# Nanobody substitutions against phosphopantetheine adenylyltransferase

The target was bacterial phosphopantetheine adenylyltransferase, an enzyme of coenzyme A biosynthesis. The site was a patch of helix and neighbouring loops, where nonpolar side chains lay alongside acidic ones.

Target sequence: MKRAVKAIYPGSFDPITNGHIYIAERAASIFDEVRVSVLVNSQKRSTFSVDERCSMAREALSYLPNVTVGHFQGLLVDYLRCEESRVIIRGLRAMSDFEYEFQMALMNRQLAPEIETFFIVTDPQYSYISSSVIRDIFQFGGSVHDVVPPGVFRRLRERFPPQTPQTPQRNPAGEQRKTEGGAP

Starting nanobody (VHH): QVQLVESGGGSVQAGGSLRLSCAASGVLLDILTMGWFRQAPGKQREFVAAIYLDNGKTYYADSVKGRFTITRDNAKNTMYLQMDSLKPEDTAVYYCNAVQRLGLPSVEQYWGQGTQVTVSS

Predicted complex (target, then binder):
Amino acid sequence: MKRAVKAIYPGSFDPITNGHIYIAERAASIFDEVRVSVLVNSQKRSTFSVDERCSMAREALSYLPNVTVGHFQGLLVDYLRCEESRVIIRGLRAMSDFEYEFQMALMNRQLAPEIETFFIVTDPQYSYISSSVIRDIFQFGGSVHDVVPPGVFRRLRERFPPQTPQTPQRNPAGEQRKTEGGAP
Amino acid sequence: QVQLVESGGGSVQAGGSLRLSCAASGVLLDILTMGWFRQAPGKQREFVAAIYLDNGKTYYADSVKGRFTITRDNAKNTMYLQMDSLKPEDTAVYYCNAVQRLGLPSVEQYWGQGTQVTVSS
């Protein structure tokens, strides 16, 4: 009897991006189940709440029949044990990610020898995408609709509503007062 | 563009069987999944079954596992849903669905017109 392989894809997903969706889709075609798992880190201020991050991820991944979304706090390996999974999925965007991800994989194996980390190399077109860069670009009036799912784009607009038509600006000398405008 | 045409619906007594077909035509490149959804009167459309076209893996809603089987005939570009041990709760309009990858994040979903399945007690 063949046992189903359930894989855990952990991350902050603040918010989920097209790079994350690429990794999740690739994993879903390999493993029987994929659980995208939002990390709750009480020591780090997130832009979106856990419920918002889970909601955006569920919307964005709803087209994948074997993908579910959850959240966790504490040690990743304890979460995997609770979820009865032996597989961690991580994405690699560039060689600069590798050292950190390799160290984490070694530490997780030491804590739970039955758990393996499976790396999925991202598509080059997504190598520059991160949640923090997307948030920054959007807040400065840049377009991110090509790099996030539509539901994520909508929530970014709600969280950071438009103020005035965006034009390139240089910071003038002295203090600049923040301008609030636009309809909610 | 993908066009989907369902057939095989009808009326059957509880415990009976039906086989739905979904014929796909048009531009069939980069189809990720094909599948079935259903909608009962006054209810939201719900997932029934899907198949990944690259590796043939299948997935089922819990309510139909063990009773329904999704298969595909690549030569005819036709997908089937064999429905056995039908229950009155299975009464719904069944829709064929295809998900086409245009380039991440862009997917396009295509739907057939639907075929009625009625299961009498």

All structures and binding effects were computed rather than measured, so however believable, they remain predictions. Residues were numbered sequentially along each chain, without an antibody scheme. Each candidate was built on and compared with the baseline, the best design up to that point.

## Candidate 1: N55D

N55D, in CDR2, left predicted binding about the same. The asparagine had hydrogen-bonded to the backbone of target S29, whereas aspartate found no lasting partner, suggesting that this bond mattered little. The starting design remained the baseline.

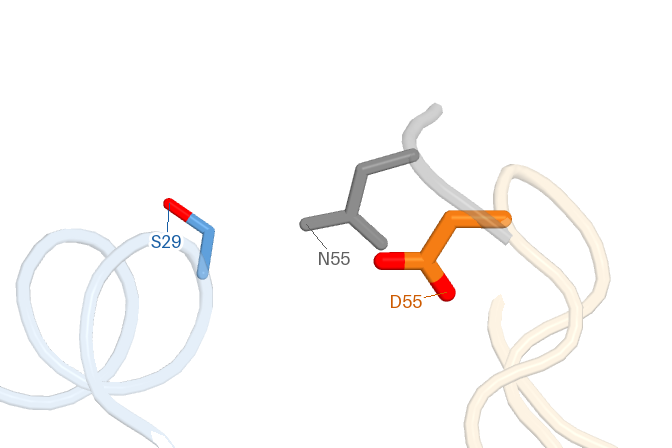
N55D beside target S29, with the old side chain gray, the new one orange and the target blue. Each close-up shows one of several predicted models, with close polar atoms joined by dashes; the text follows the consensus of the predictions, so the two can differ.

## Candidate 2: N55S and R101K

With N55S and R101K, the nanobody was predicted to bind much as before, and neither was kept. R101, in CDR3, had formed a salt bridge with target E25. Lysine preserved the charge, but the candidate's placement was too uncertain to show whether the bridge survived.

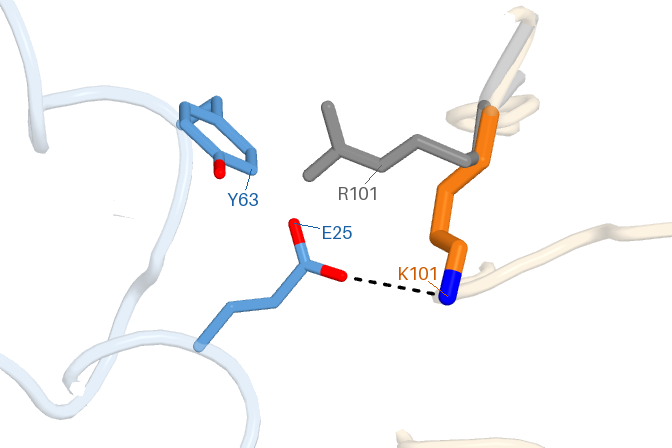
R101K with target E25 and Y63.

## Candidate 3: L104I

The CDR3 substitution L104I gave a candidate predicted to bind more tightly, and it became the baseline. Leucine had rested against target Y22 and Y126, its backbone hydrogen-bonded to the latter. Isoleucine lost the bond but additionally reached target N18 and I21, while binder P105 met target P149. Branching nearer the backbone apparently suited this largely nonpolar helical surface.

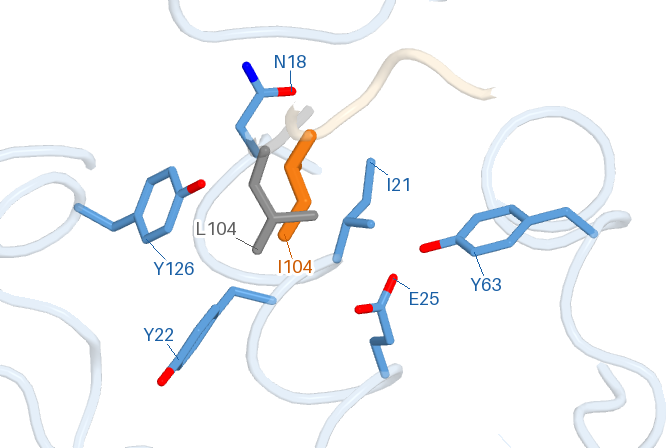
L104I among target N18, I21, Y22, E25, Y63 and Y126.

## Candidate 4: K57H and Y59T

Together, K57H and Y59T in CDR2 made predicted binding far tighter, and both were carried forward. Histidine traded lysine's salt bridge with target D32 for packing along target S29, I30 and F31, plus a hydrogen bond to the F31 backbone.

Tyrosine had hydrogen-bonded to that same backbone and to target A28 and N66. Threonine instead bonded to the target D32 backbone and stayed against N66. The smaller residue may have made room for histidine, but their contributions were not separated.

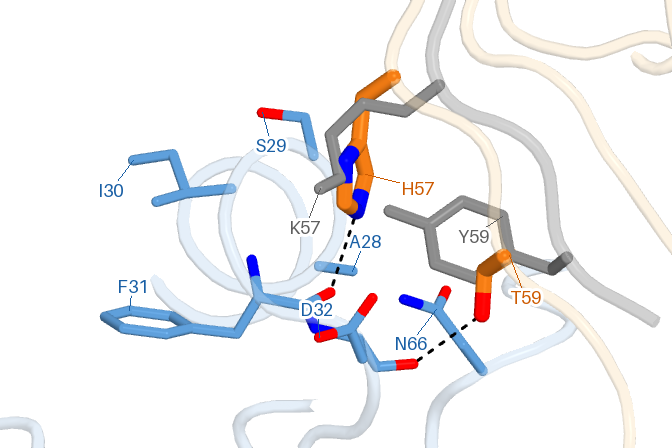
K57H and Y59T with target A28 through D32 and N66.

## Candidate 5: T59D and P105L

The candidate carrying T59D and P105L was predicted to bind far more weakly and was dropped. Threonine had engaged target D32 and N66, and the CDR3 proline target N18 and P149. Aspartate might have been repelled by acidic D32, but no reliable arrangement emerged to support that explanation.

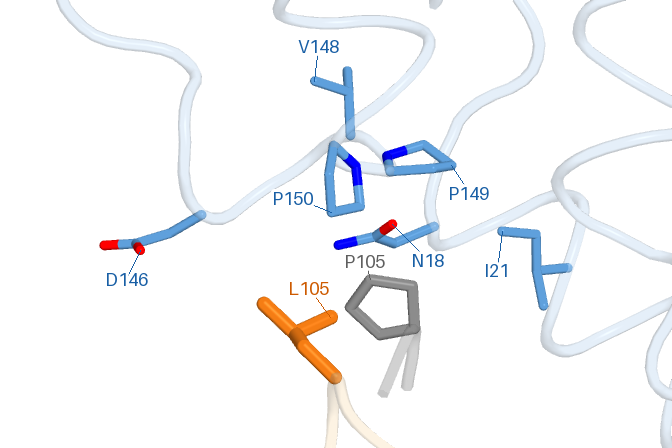
P105L, laid onto the baseline's pose, near target N18, I21 and P149.

## Candidate 6: L53V and Q109V

Predicted binding hardly moved with L53V and Q109V, so the baseline stood. Neither residue at CDR2 position 53 held a stable target contact, and CDR3's Q109 had only grazed target Y63, which valine no longer reached. There seemed little to lose at either position.

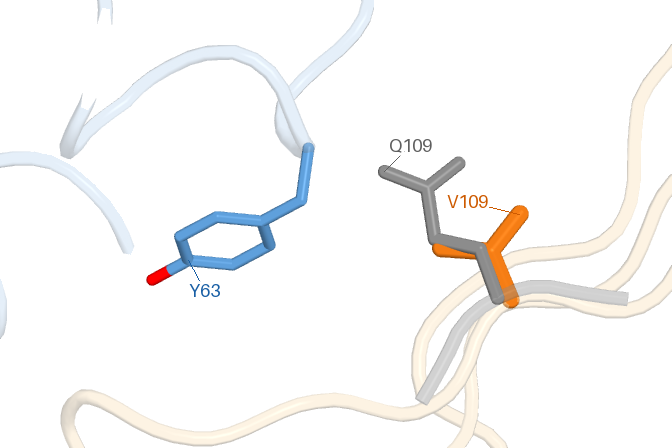
Q109V beside target Y63.

## Candidate 7: T33I and Q100K

After T33I in CDR1 and Q100K in CDR3, the nanobody was predicted to bind more tightly, and both joined the baseline. Unlike threonine, isoleucine brushed target Y63, L64 and P65, and binder Y52 gained contact with L64. Position 100 had no consistent partner before or after. A snugger nonpolar fit was plausible, but these small changes neither fully explained the gain nor identified the responsible substitution.

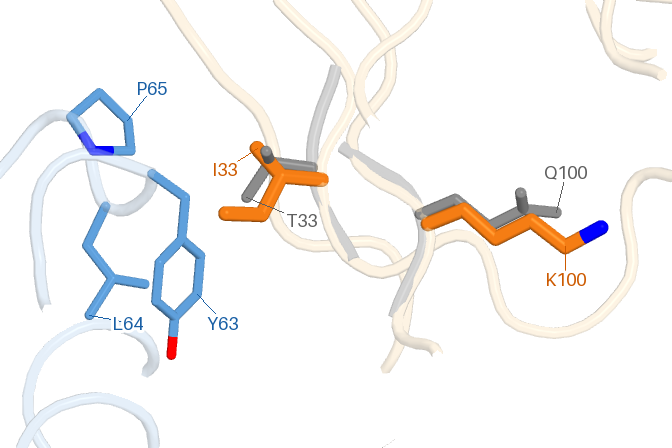
T33I and Q100K with target Y63, L64 and P65.

## Candidate 8: L32R and N55Y

L32R with N55Y weakened predicted binding, and neither was retained. The CDR1 leucine had lain against target E25 and Y63; arginine merely skimmed E25 despite its opposite charge. Tyrosine exchanged the hydrogen bond to target S29 for a glancing contact with target R26, and binder V99 left Y63. Since losing that bond had been tolerated earlier, disturbed packing around Y63 seemed a likelier cause, though tyrosine's bulk could have contributed.

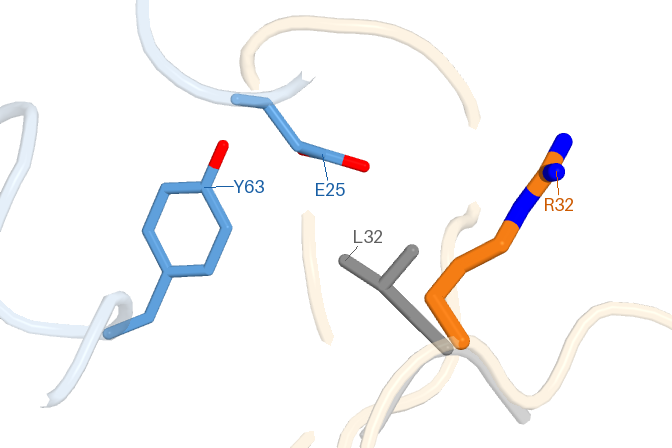
L32R beside target E25 and Y63.

## Candidate 9: Y52M and R101H

Combining Y52M and R101H produced a candidate predicted to bind much more weakly, leaving the baseline unchanged. The CDR2 tyrosine had spanned target A28, S29, L64 and N66, hydrogen-bonding to N66; methionine scarcely reached S29. Histidine hydrogen-bonded to target E25 but lacked arginine's salt bridge there, along with its packing and hydrogen bond to target Y63. Either substitution could have been costly.

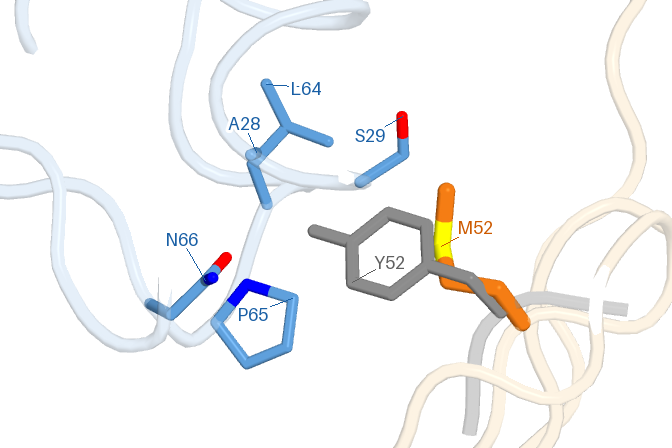
Y52M among target A28, S29, L64, P65 and N66.

## Candidate 10: H57M and P105D

Predicted binding fell sharply with H57M and P105D, and both were discarded. Methionine stayed against target S29 but lost histidine's hold on target I30 and F31. Aspartate replaced proline's packing with a negative charge near target D146. Lost fit and repulsion probably both mattered.

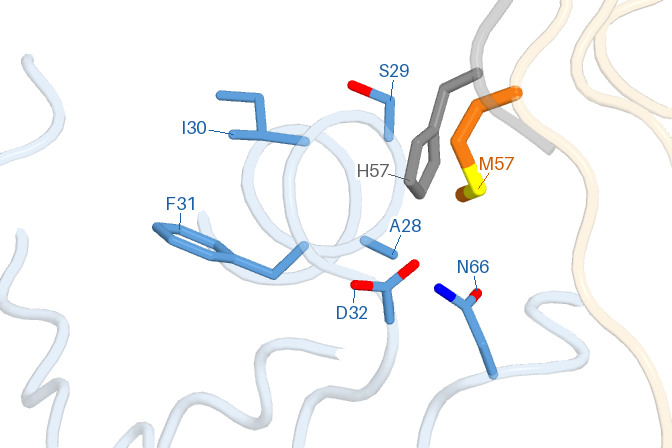
H57M with target A28 through D32 and N66.

## Candidate 11: Y52M

With Y52M alone, the nanobody was predicted to bind far more weakly, so tyrosine stayed. Methionine lay against only target A28, and binder H57 slipped from target S29 and I30. This substitution was sufficient for a large loss without R101H, perhaps because the tyrosine also steadied its neighbours.

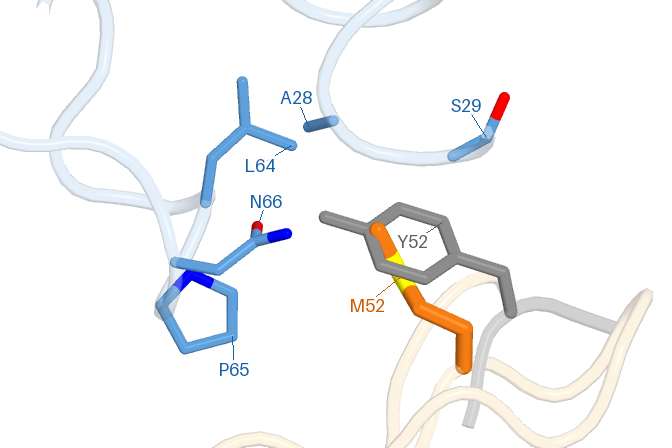
Y52M with target A28, S29 and L64 through N66.

## Candidate 12: P105I

P105I made predicted binding much weaker and was set aside. Isoleucine kept contact with target N18 but met target I21 instead of P149, while binder I104 lost N18 and I21. Proline restricts the backbone, so it may have held CDR3 in a shape that seated its neighbour.

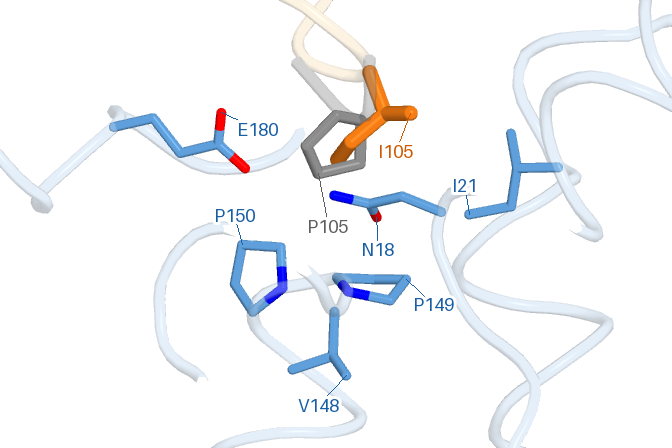
P105I near target N18, I21, V148, P149 and P150.

## Candidate 13: T59Y and I104P

Much weaker binding was predicted for T59Y with I104P, and the baseline held. The restored tyrosine lay against target D32, P65 and N66 without threonine's hydrogen bond. Proline touched target Y126 and bonded to it through the backbone, but abandoned target N18, I21 and Y22. Both ends of the interface changed, so the cause remained unresolved.

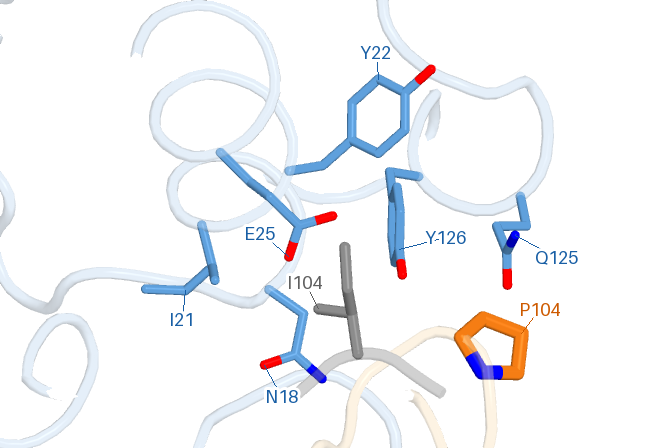
I104P among target N18, I21, Y22 and Y126.

## Candidate 14: A50G and R101F

The A50G and R101F candidate was predicted to bind far more weakly and went no further. Glycine removed only a faint CDR2 contact with target P65, whereas phenylalanine lost the salt bridge to target E25 and the interactions with target Y63. Losing arginine looked more important, although glycine might also have loosened CDR2.

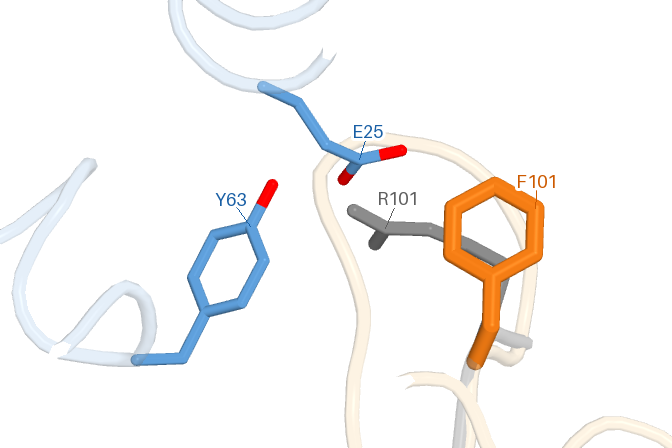
R101F beside target E25 and Y63.

## Candidate 15: Y52K

Y52K greatly weakened predicted binding and was not adopted. Of tyrosine's partners, lysine retained only target S29, and binder L32 came away from target E25 and Y63. A flexible, charged chain appeared to be a poor replacement for the broad ring.

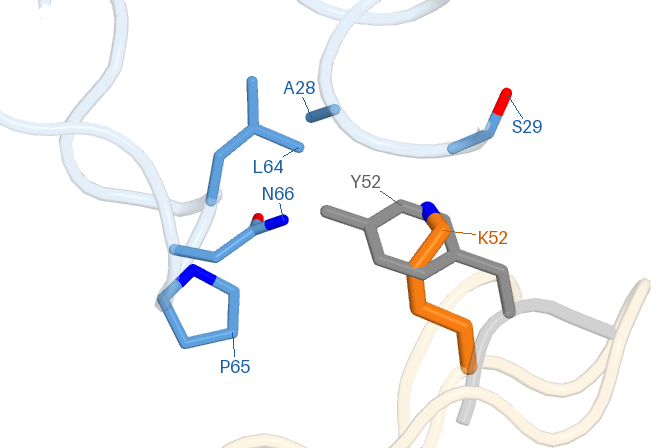
Y52K among target A28, S29, L64, P65 and N66.

## Candidate 16: R101I and P105V

With R101I and P105V, the design was predicted to bind much more weakly, and neither was kept. The pair removed the charge facing target E25 and the rigid ring against target N18 and P149. The complex could not be modelled with confidence, so the new contacts were unknown.

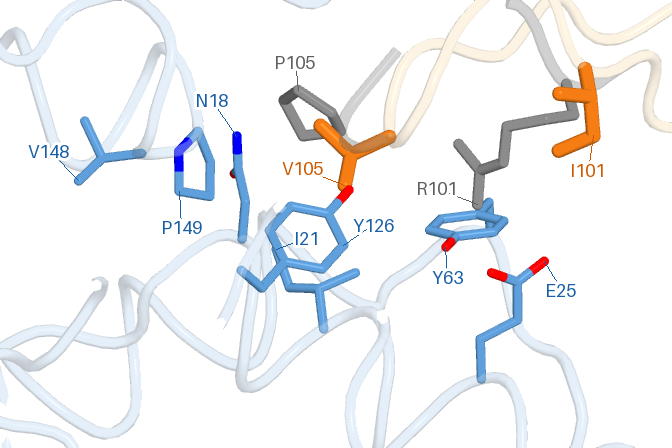
R101I and P105V with target N18, E25, Y63 and P149.

## Candidate 17: Y52H

For Y52H, the prediction was far weaker binding, and the baseline stayed. Histidine contacted only target S29, and binder T59 lost its bond to the target D32 backbone. Aromatic character alone seemed insufficient: like methionine and lysine, the smaller ring failed to bridge to target L64 and N66.

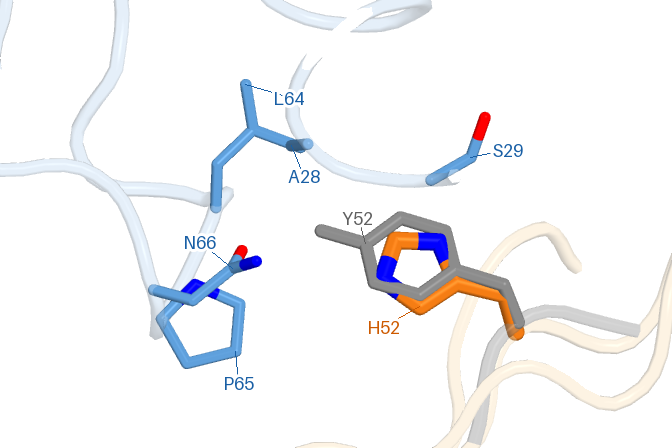
Y52H with target A28, S29 and L64 through N66.

## Candidate 18: I104F

I104F was predicted to bind about as tightly as the baseline, which kept isoleucine. Phenylalanine covered the same target residues, N18, I21, Y22 and Y126. Binder P105 gained target I21, while binder L32 lost target E25 and Y63. The patch apparently accepted a larger hydrophobic group without net benefit.

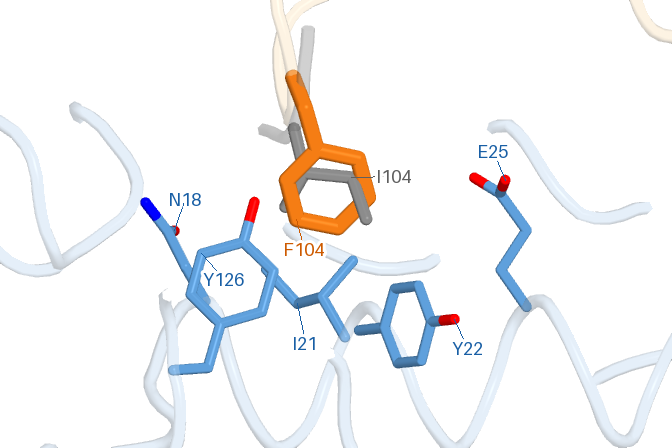
I104F among target N18, I21, Y22, E25 and Y126.

## The final design

The best design overall was candidate 7, carrying T33I, K57H, Y59T, Q100K and L104I. It was predicted to bind far more tightly than the start, with a confidently modelled interface.

Final sequence: QVQLVESGGGSVQAGGSLRLSCAASGVLLDILIMGWFRQAPGKQREFVAAIYLDNGHTTYADSVKGRFTITRDNAKNTMYLQMDSLKPEDTAVYYCNAVKRLGIPSVEQYWGQGTQVTVSS

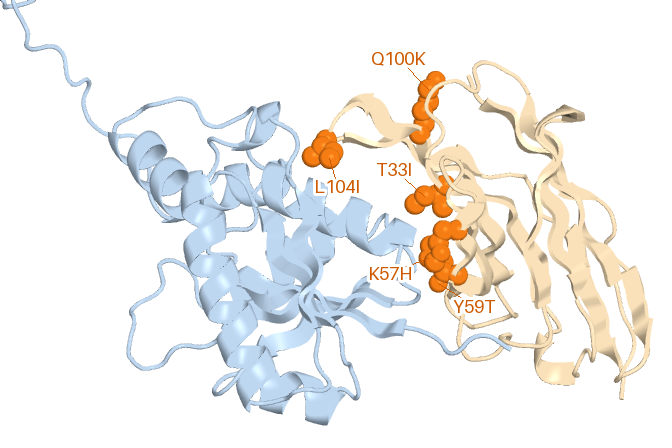
The final complex, with the target pale blue, the binder pale orange and side chains that differ from the start as orange spheres.

## What this target wants from a binder

In CDR2, the predictions favored tyrosine at 52, bridging target A28 and S29 to L64 and N66. They also favored histidine at 57 paired with a small threonine at 59, hydrogen-bonding to the target backbone at F31 and D32.

In CDR3, they favored isoleucine or phenylalanine at 104 against target I21, Y22 and Y126, with proline at 105. Arginine at 101 and CDR1's leucine at 32 appeared to suit target E25 and Y63, though neither was varied alone. Binder I33 and K100 were favored together, while positions 53, 55 and 109 tolerated modest changes.

The predictions argued against methionine, lysine or histidine at 52 and isoleucine at 105. Paired substitutions suggested, less certainly, also avoiding loss of the positive charge at 101, proline at 104, and acidic side chains near target D32 or D146.